The target was the molybdenum cofactor biosynthesis protein MoaD from Prochlorococcus.

Target sequence: MESEKSNKIKVVLLSSIAEDLGWNEKFLTIEGSQMKVFSVWKLINSKLPQDNIIVSINQEITDMDAKINPNDEVAFMPMFTGG

Starting minibinder sequence: LSRGERRMAIRQIRMIIAEVERKLRAVEEALARAEGGERERLRRLKREYESQLRTLRRILRRFMQ

Computed backbone of the complex, before any changes:
């Protein structure tokens, strides 16, 4: 209750994304009313391309255009290509 | 999501799970031989992979419901 007004989200990196960025989980403070998944991706990553990234919010697969709310859990994971 | 898109997403999540499981097994094998600070590093890495698997399995369960 006292912490429910947090402007924070939990960001989880999976598989090679975690290895490339060097961490697994962080809490980030979100600001502004129009935060989207790609906004978070830009904050945490300055080098990796946006192609071939699977994203989820609260365990539901979505896309980079999805809106993020306080207390959401956002996960980034690689899409395996080829075959 | 279309049926094809849903099936592809499930396949991708399972492939990621398999990869993280392989890495976890490698860490567990390395722990058997590790000494000093390498042991501490590997224990942290093990916990990270275990946490990743919990997240991935939750995502997979959501798709199966």
């Amino acid at each position: 209750m006292e912490s429910e007004k947090s402007n924070k989200i939990k960001v989880v990196l999976l598989s090679s994304i975690a290895e490339d960025l060097g961490w697994n989980e962080k809490f980030l403070t979100i600001e502004g009313s129009q935060m989207k998944v790609f906004s978070v991706w830009k904050l945490i990553n300055s080098k990796l391309p946006q192609d071939n990234i699977i994203v989820s919010i609260n365990q539901e697969i979505t896309d980079m255009d999805a809106k993020i709310n306080p207390n959401d859990e956002v996960a980034f994971m690689p899409m395996f290509t080829g075959g | 999501l279309s049926r094809g898109e849903r099936r592809m997403a499930i396949r991708q999540i399972r492939m990621i799970i398999a990869e993280v499981e392989r890495k976890l097994r490698a860490v567990e094998e390395a722990l058997a031989r590790a000494e000093g600070g390498e042991r501490e590093r590997l224990r942290r890495l093990k916990r990270e992979y275990e946490s990743q698997l919990r997240t991935l399995r939750r995502i997979l369960r959501r798709f199966m419901q």

No experimental measurements underlie the structures or binding outcomes described here; all are computed predictions.

The first variant, M15Y/Q52E, altered binder Met15, which lay against target Phe80, and binder Gln52, which touched target Leu14 and hydrogen-bonded to Asn24 and the Ser15 backbone. The pair loosened the predicted hold on the target, so the starting sequence remained the working design. Tyr15 still met Phe80 and Glu52 lost only the Asn24 bond, but other binder residues lost contacts with target Phe80, Ser15 and Glu19. Either the added bulk or the new charge may have unsettled the surrounding interface.

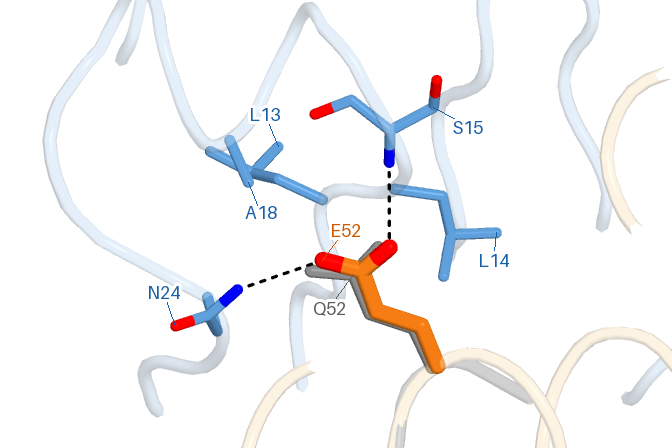
Q52E, with the old side chain in gray, the new one in orange, and target residues including Leu14, Ser15 and Asn24 in blue. Dashes in these pictures mark polar contacts in a single prediction; the text counts only contacts that most of the models share.

E48F/I59V changed two residues of the binder's second helix: Glu48, beside target Asn24, and Ile59, against target Gln59 and Ile61. By the model's reckoning, this variant was a much weaker binder than the working design. Phe48 spread across target Ala18, Glu19, Trp23 and Asn24, whereas the shorter Val59 no longer reached Ile61. The ring's wider contact apparently either fitted poorly or could not offset the lost hydrophobic packing.

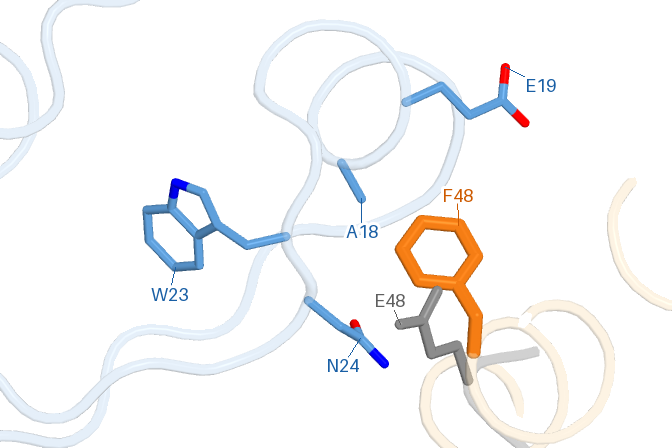
E48F with target Ala18, Glu19, Trp23 and Asn24.

L56M/R62H replaced binder Leu56, which rested on target Leu14, and Arg62, which lay along target Gln59 and formed a salt bridge with Glu60. The prediction amounted to a large setback. Met56 retained Leu14, while His62 offered Glu60 a hydrogen bond in place of the salt bridge, and binder Gln52 lost its bond to target Asn24. Since histidine is mostly neutral, lost charge pairing was a plausible cost, as was methionine's greater flexibility.

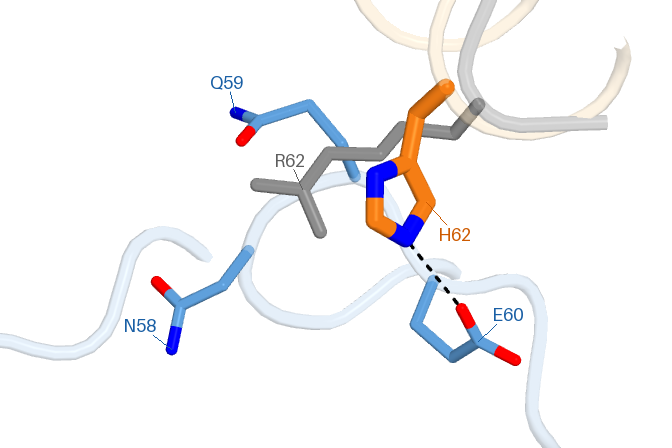
R62H with target Asn58, Gln59 and Glu60.

In I16L/F63Y, the substitutions fell on binder Ile16, nestled among target Met77, Pro78 and Phe80, and Phe63, which covered target Ile61. The computed verdict was no real difference, and neither was adopted. Leu16 kept the same partners, and Tyr63 added a hydrogen bond to the Ile61 backbone. An extra bond may bring little when it merely replaces bonds to water.

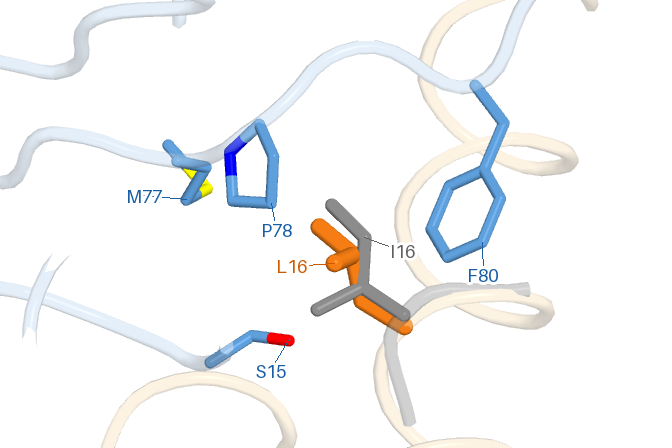
I16L with target Met77, Pro78 and Phe80.

Q12I/E19T lay in the first helix, where binder Gln12 contacted target Ile54, Met79 and Phe80 and hydrogen-bonded to the Phe80 backbone, and binder Glu19 also touched Phe80. The modelled hold became far looser. The variant could not be placed reliably on the target, leaving its contacts unknown. Isoleucine's side chain cannot form glutamine's hydrogen bond, which may have contributed.

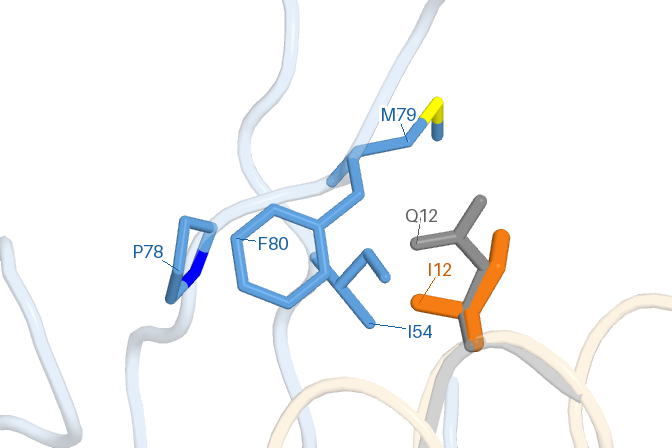
Q12I, laid onto the earlier design's pose, with target Ile54, Met79 and Phe80.

E19N/F63A exchanged binder Glu19, next to target Phe80, and Phe63, over target Ile61. The model rated it a far weaker binder than the working design. Asn19 only grazed target Ser15, and Ala63 made no lasting contact. Although binder Leu1 now reached Ile61, it probably could not replace a large hydrophobic side chain at position 63.

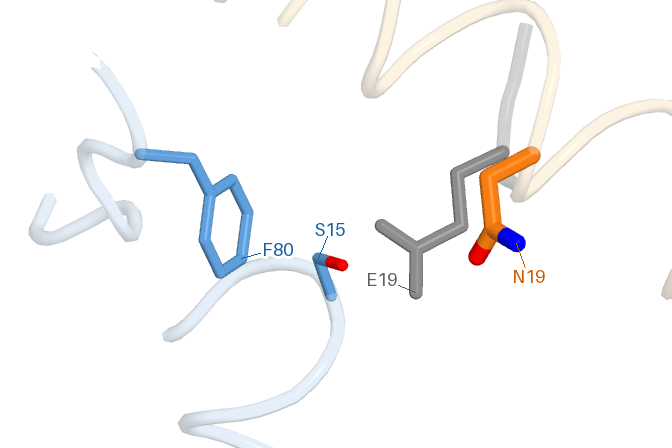
E19N with target Ser15 and Phe80.

Q12H/S51D involved binder Gln12, bonded to the backbone of target Phe80, and Ser51, bonded to target Glu25. In sum, it was a severe predicted setback. His12 preserved the packing without the hydrogen bond, Asp51 brought a negative charge close to Glu25, and binder Glu19 lost touch with Phe80. The missing bond and the charge repulsion were both credible causes.

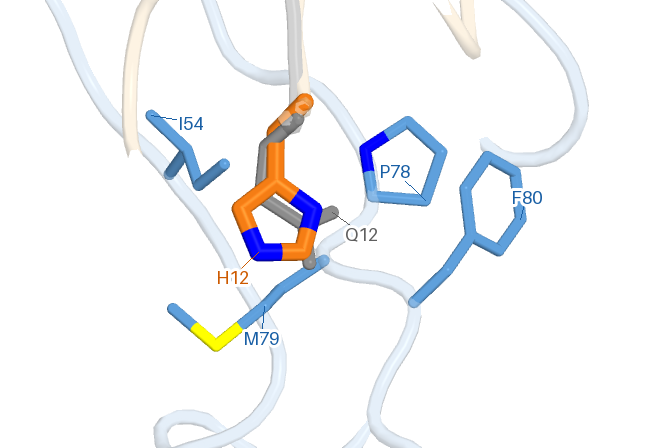
Q12H with target Ile54, Met79 and Phe80.

R58K/R62Y replaced binder Arg58, which only brushed target Gln59 and Glu73, and Arg62, the salt-bridge partner of target Glu60. The model called it worse. Lys58 stayed peripheral, while Tyr62 lay against Gln59 and Glu60 and hydrogen-bonded to the latter. As with histidine, a neutral hydrogen bond seemed a poor substitute for the charge pair, though neither variant changed position 62 alone.

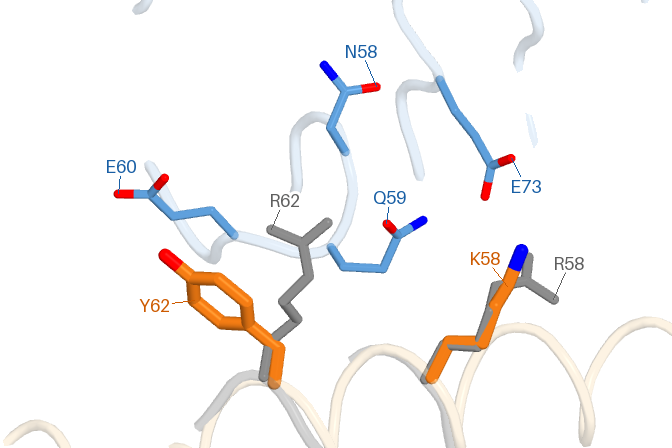
R62Y and R58K with target Gln59, Glu60 and Glu73.

I16V/E38Q shortened binder Ile16, at target Met77, Pro78 and Phe80, and neutralized binder Glu38, which had no stable partner. The predicted hold stayed much as it was, and the working design was retained. Val16 kept isoleucine's partners, Gln38 remained uninvolved, and binder Leu56 gained contact with Met77. The patch appeared to tolerate a slightly smaller aliphatic residue.

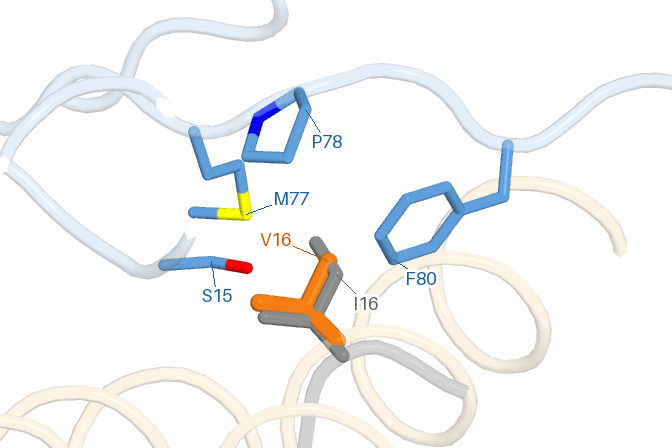
I16V with target Met77, Pro78 and Phe80.

R58M/I59K altered binder Arg58, at the margin of the interface, and Ile59, seated on target Gln59 and Ile61. By the model's estimate, the variant bound far more weakly. No dependable arrangement of the complex emerged. Placing lysine's charge where a hydrocarbon had met Ile61 was a likely penalty, although a contribution from Met58 could not be excluded.

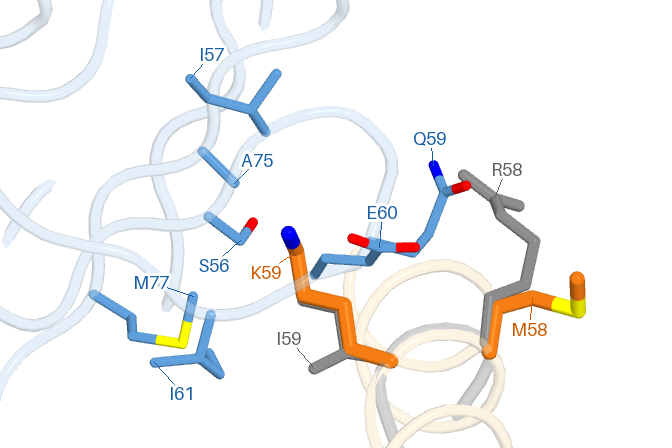
I59K and R58M, laid onto the earlier design's pose, with target Gln59, Ile61 and Met77.

I16V/E40A again trimmed binder Ile16 beside target Met77, Pro78 and Phe80, this time with a change at the noncontacting binder Glu40. The change was computed to be neutral and was not carried forward. Ala40 found no steady partner. Val16 lost Met77, which binder Leu56 picked up, and binder Glu19 lost Phe80, suggesting that small shifts in packing were affordable here.

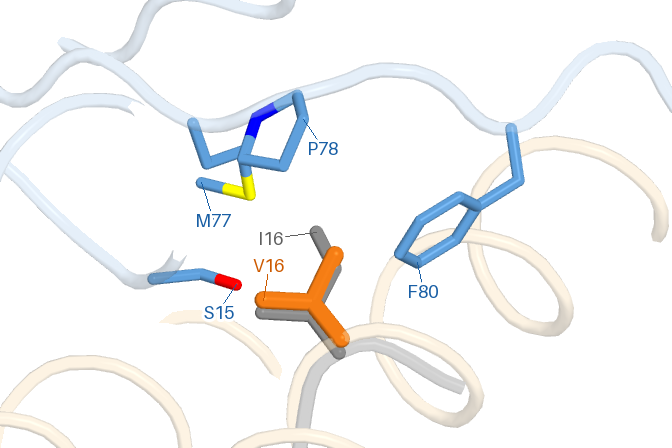
I16V with target Ser15, Met77, Pro78 and Phe80.

Q52L/L56F changed binder Gln52 and Leu56, both in contact with target Leu14, the glutamine also bonding to Asn24 and the Ser15 backbone. The computed verdict was far worse. The binder's position became too uncertain for contacts to be assigned. Leucine lacks glutamine's hydrogen-bonding amide and phenylalanine may have crowded Leu14, so either could have been responsible.

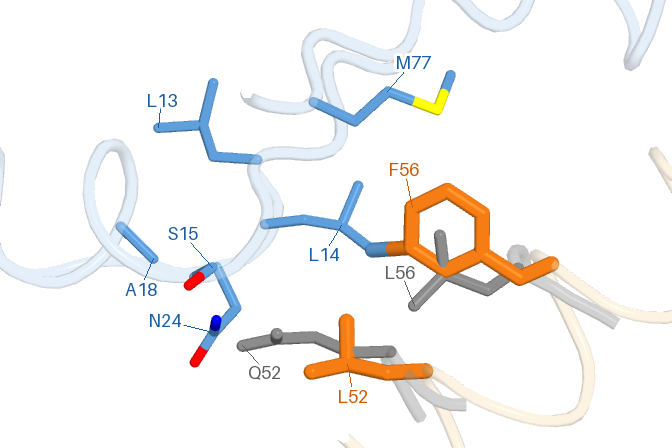
Q52L and L56F with target Leu14, Ser15, Asn24 and Met77.

I16A/Y49L replaced binder Ile16, on the target's Met77, Pro78 and Phe80 patch, and Tyr49, which hydrogen-bonded to target Glu19. The pair left the predicted grip much looser. Ala16 reached only Phe80, Leu49 had no stable contact, and binder Val20 lost target Ser15. Binder Ile13 met Met77, but presumably could not make up for the thinner packing and the missing bond.

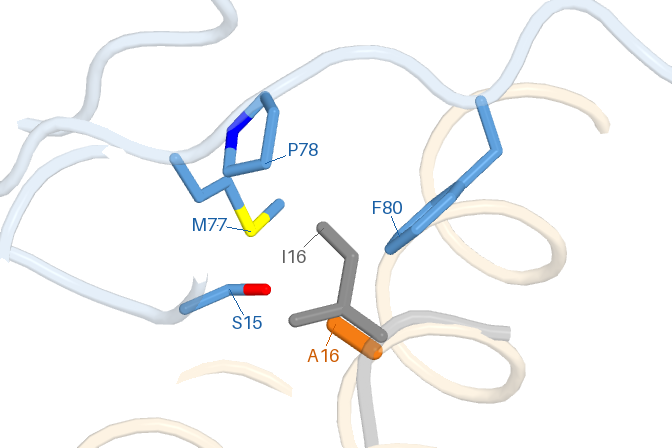
I16A with target Met77, Pro78 and Phe80.

E19Y/L56F put aromatic rings in place of binder Glu19, beside target Phe80, and Leu56, against target Leu14. The model judged it a much weaker binder than the working design. No trustworthy binding geometry was found. Both variants containing Phe56 behaved this way, hinting at limited room near Leu14, although each carried another substitution.

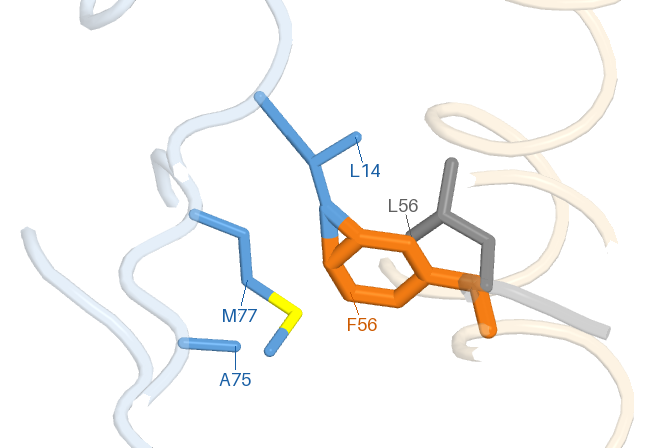
L56F with target Leu14, Ala75 and Met77.

M8F/E48S changed binder Met8, a first-helix residue with no consistent contact, and Glu48, which leaned on target Asn24. The result was a predicted improvement, and the variant became the working design. Phe8 reached target Met79, while Ser48 both touched and hydrogen-bonded to Asn24. Binder Gln52 traded its Asn24 bond for simple contact, and binder Thr55 gained target Val12. Aromatic rings pair well with methionine, and a small hydroxyl suits an amide, so either substitution could have supplied the gain.

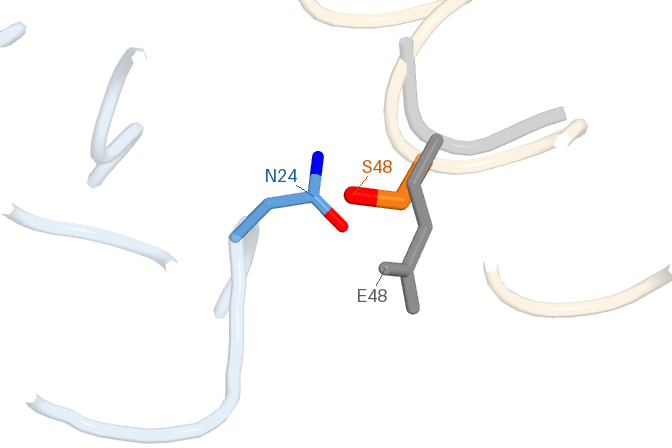
E48S with target Asn24.

On this new background, Q52Y/I59M replaced binder Gln52, which touched target Leu14 and Asn24 and bonded to the Ser15 backbone, and Ile59, at target Gln59 and Ile61. The model called it much worse. The complex was too uncertain to interpret in detail. Tyrosine was perhaps too bulky to reproduce the backbone bond, and methionine may have fitted less well than branched isoleucine.

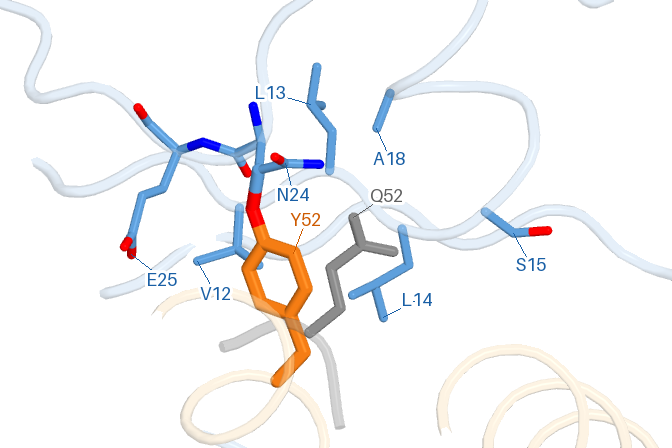
Q52Y with target Leu14, Ser15 and Asn24.

E19D/F63L shortened binder Glu19, which in the working design now hydrogen-bonded to target Ser15, and Phe63, still on target Ile61. The pair tightened the predicted hold, and both substitutions were carried forward. Asp19 and Leu63 kept those interactions, while binder Leu1 gained target Ile61 and binder Ile59 gained target Met77; some packing on target Asn24 and Val12 was lost. The smaller side chains may have let the helices settle more favorably, but their effects were not separated.

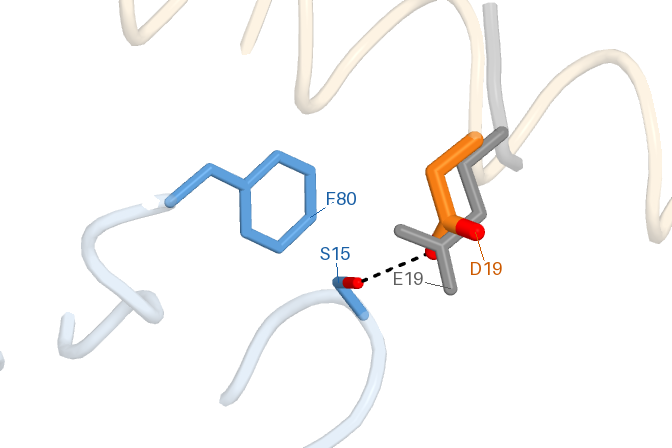
E19D with target Ser15 and Phe80.

R61A/M64Q altered binder Arg61 and Met64, near the end of the second helix, neither of which steadily engaged the target. By the model's reckoning, the variant was about as good a binder as the working design, which was kept. Ala61 and Gln64 were likewise unengaged, which probably explained the lack of effect.

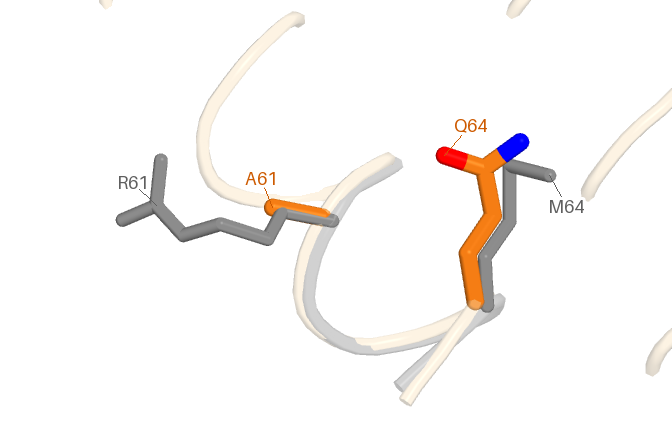
R61A and M64Q, with no target residue close enough to be drawn.

The best design overall therefore carried M8F/E19D/E48S/F63L. It had a confidently modelled interface and was predicted to bind far better than the starting design.

Final sequence: LSRGERRFAIRQIRMIIADVERKLRAVEEALARAEGGERERLRRLKRSYESQLRTLRRILRRLMQ

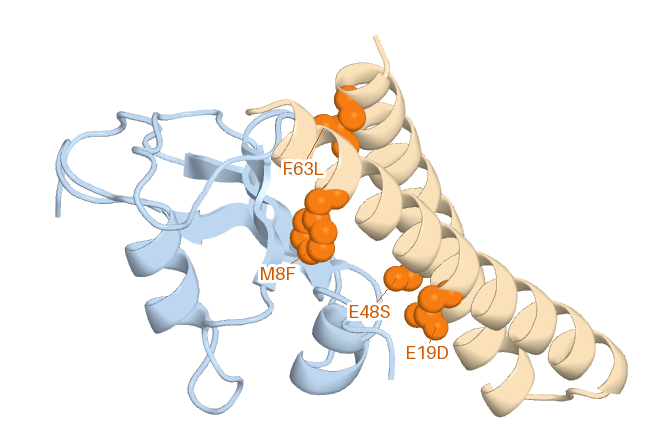
The final complex, with the target in pale blue, the binder in pale orange, and the side chains that differ from the start as orange spheres.

Taken together, the predictions favored a binder that covered the target's hydrophobic patches and placed compact polar groups around them. On the first helix, this meant Phe8 against target Met79, Gln12 bonded to the target Phe80 backbone, Met15 against that same residue, and isoleucine, leucine or valine at position 16. Binder Asp19 and Val20 met target Ser15, while binder Lys23, never varied, paired with target Glu19. On the second helix, aliphatic Leu56, Ile59 and Leu63 covered target Leu14, Met77 and Ile61. Binder Ser48, Tyr49, Ser51 and Gln52 hydrogen-bonded to target Asn24, Glu19, Glu25 and the Ser15 backbone, respectively, and a positive charge at position 62 complemented target Glu60. Binder positions 38, 40, 61 and 64 tolerated the changes tried.

The predictions disfavored variants that replaced binder Gln12, Gln52 or Arg62, removed the hydroxyl at 49, put an acid at 51 or a lysine at 59, enlarged 56 to phenylalanine, or reduced 16 or 63 to alanine. Because substitutions were always made in pairs, these preferences at individual positions remained inferences.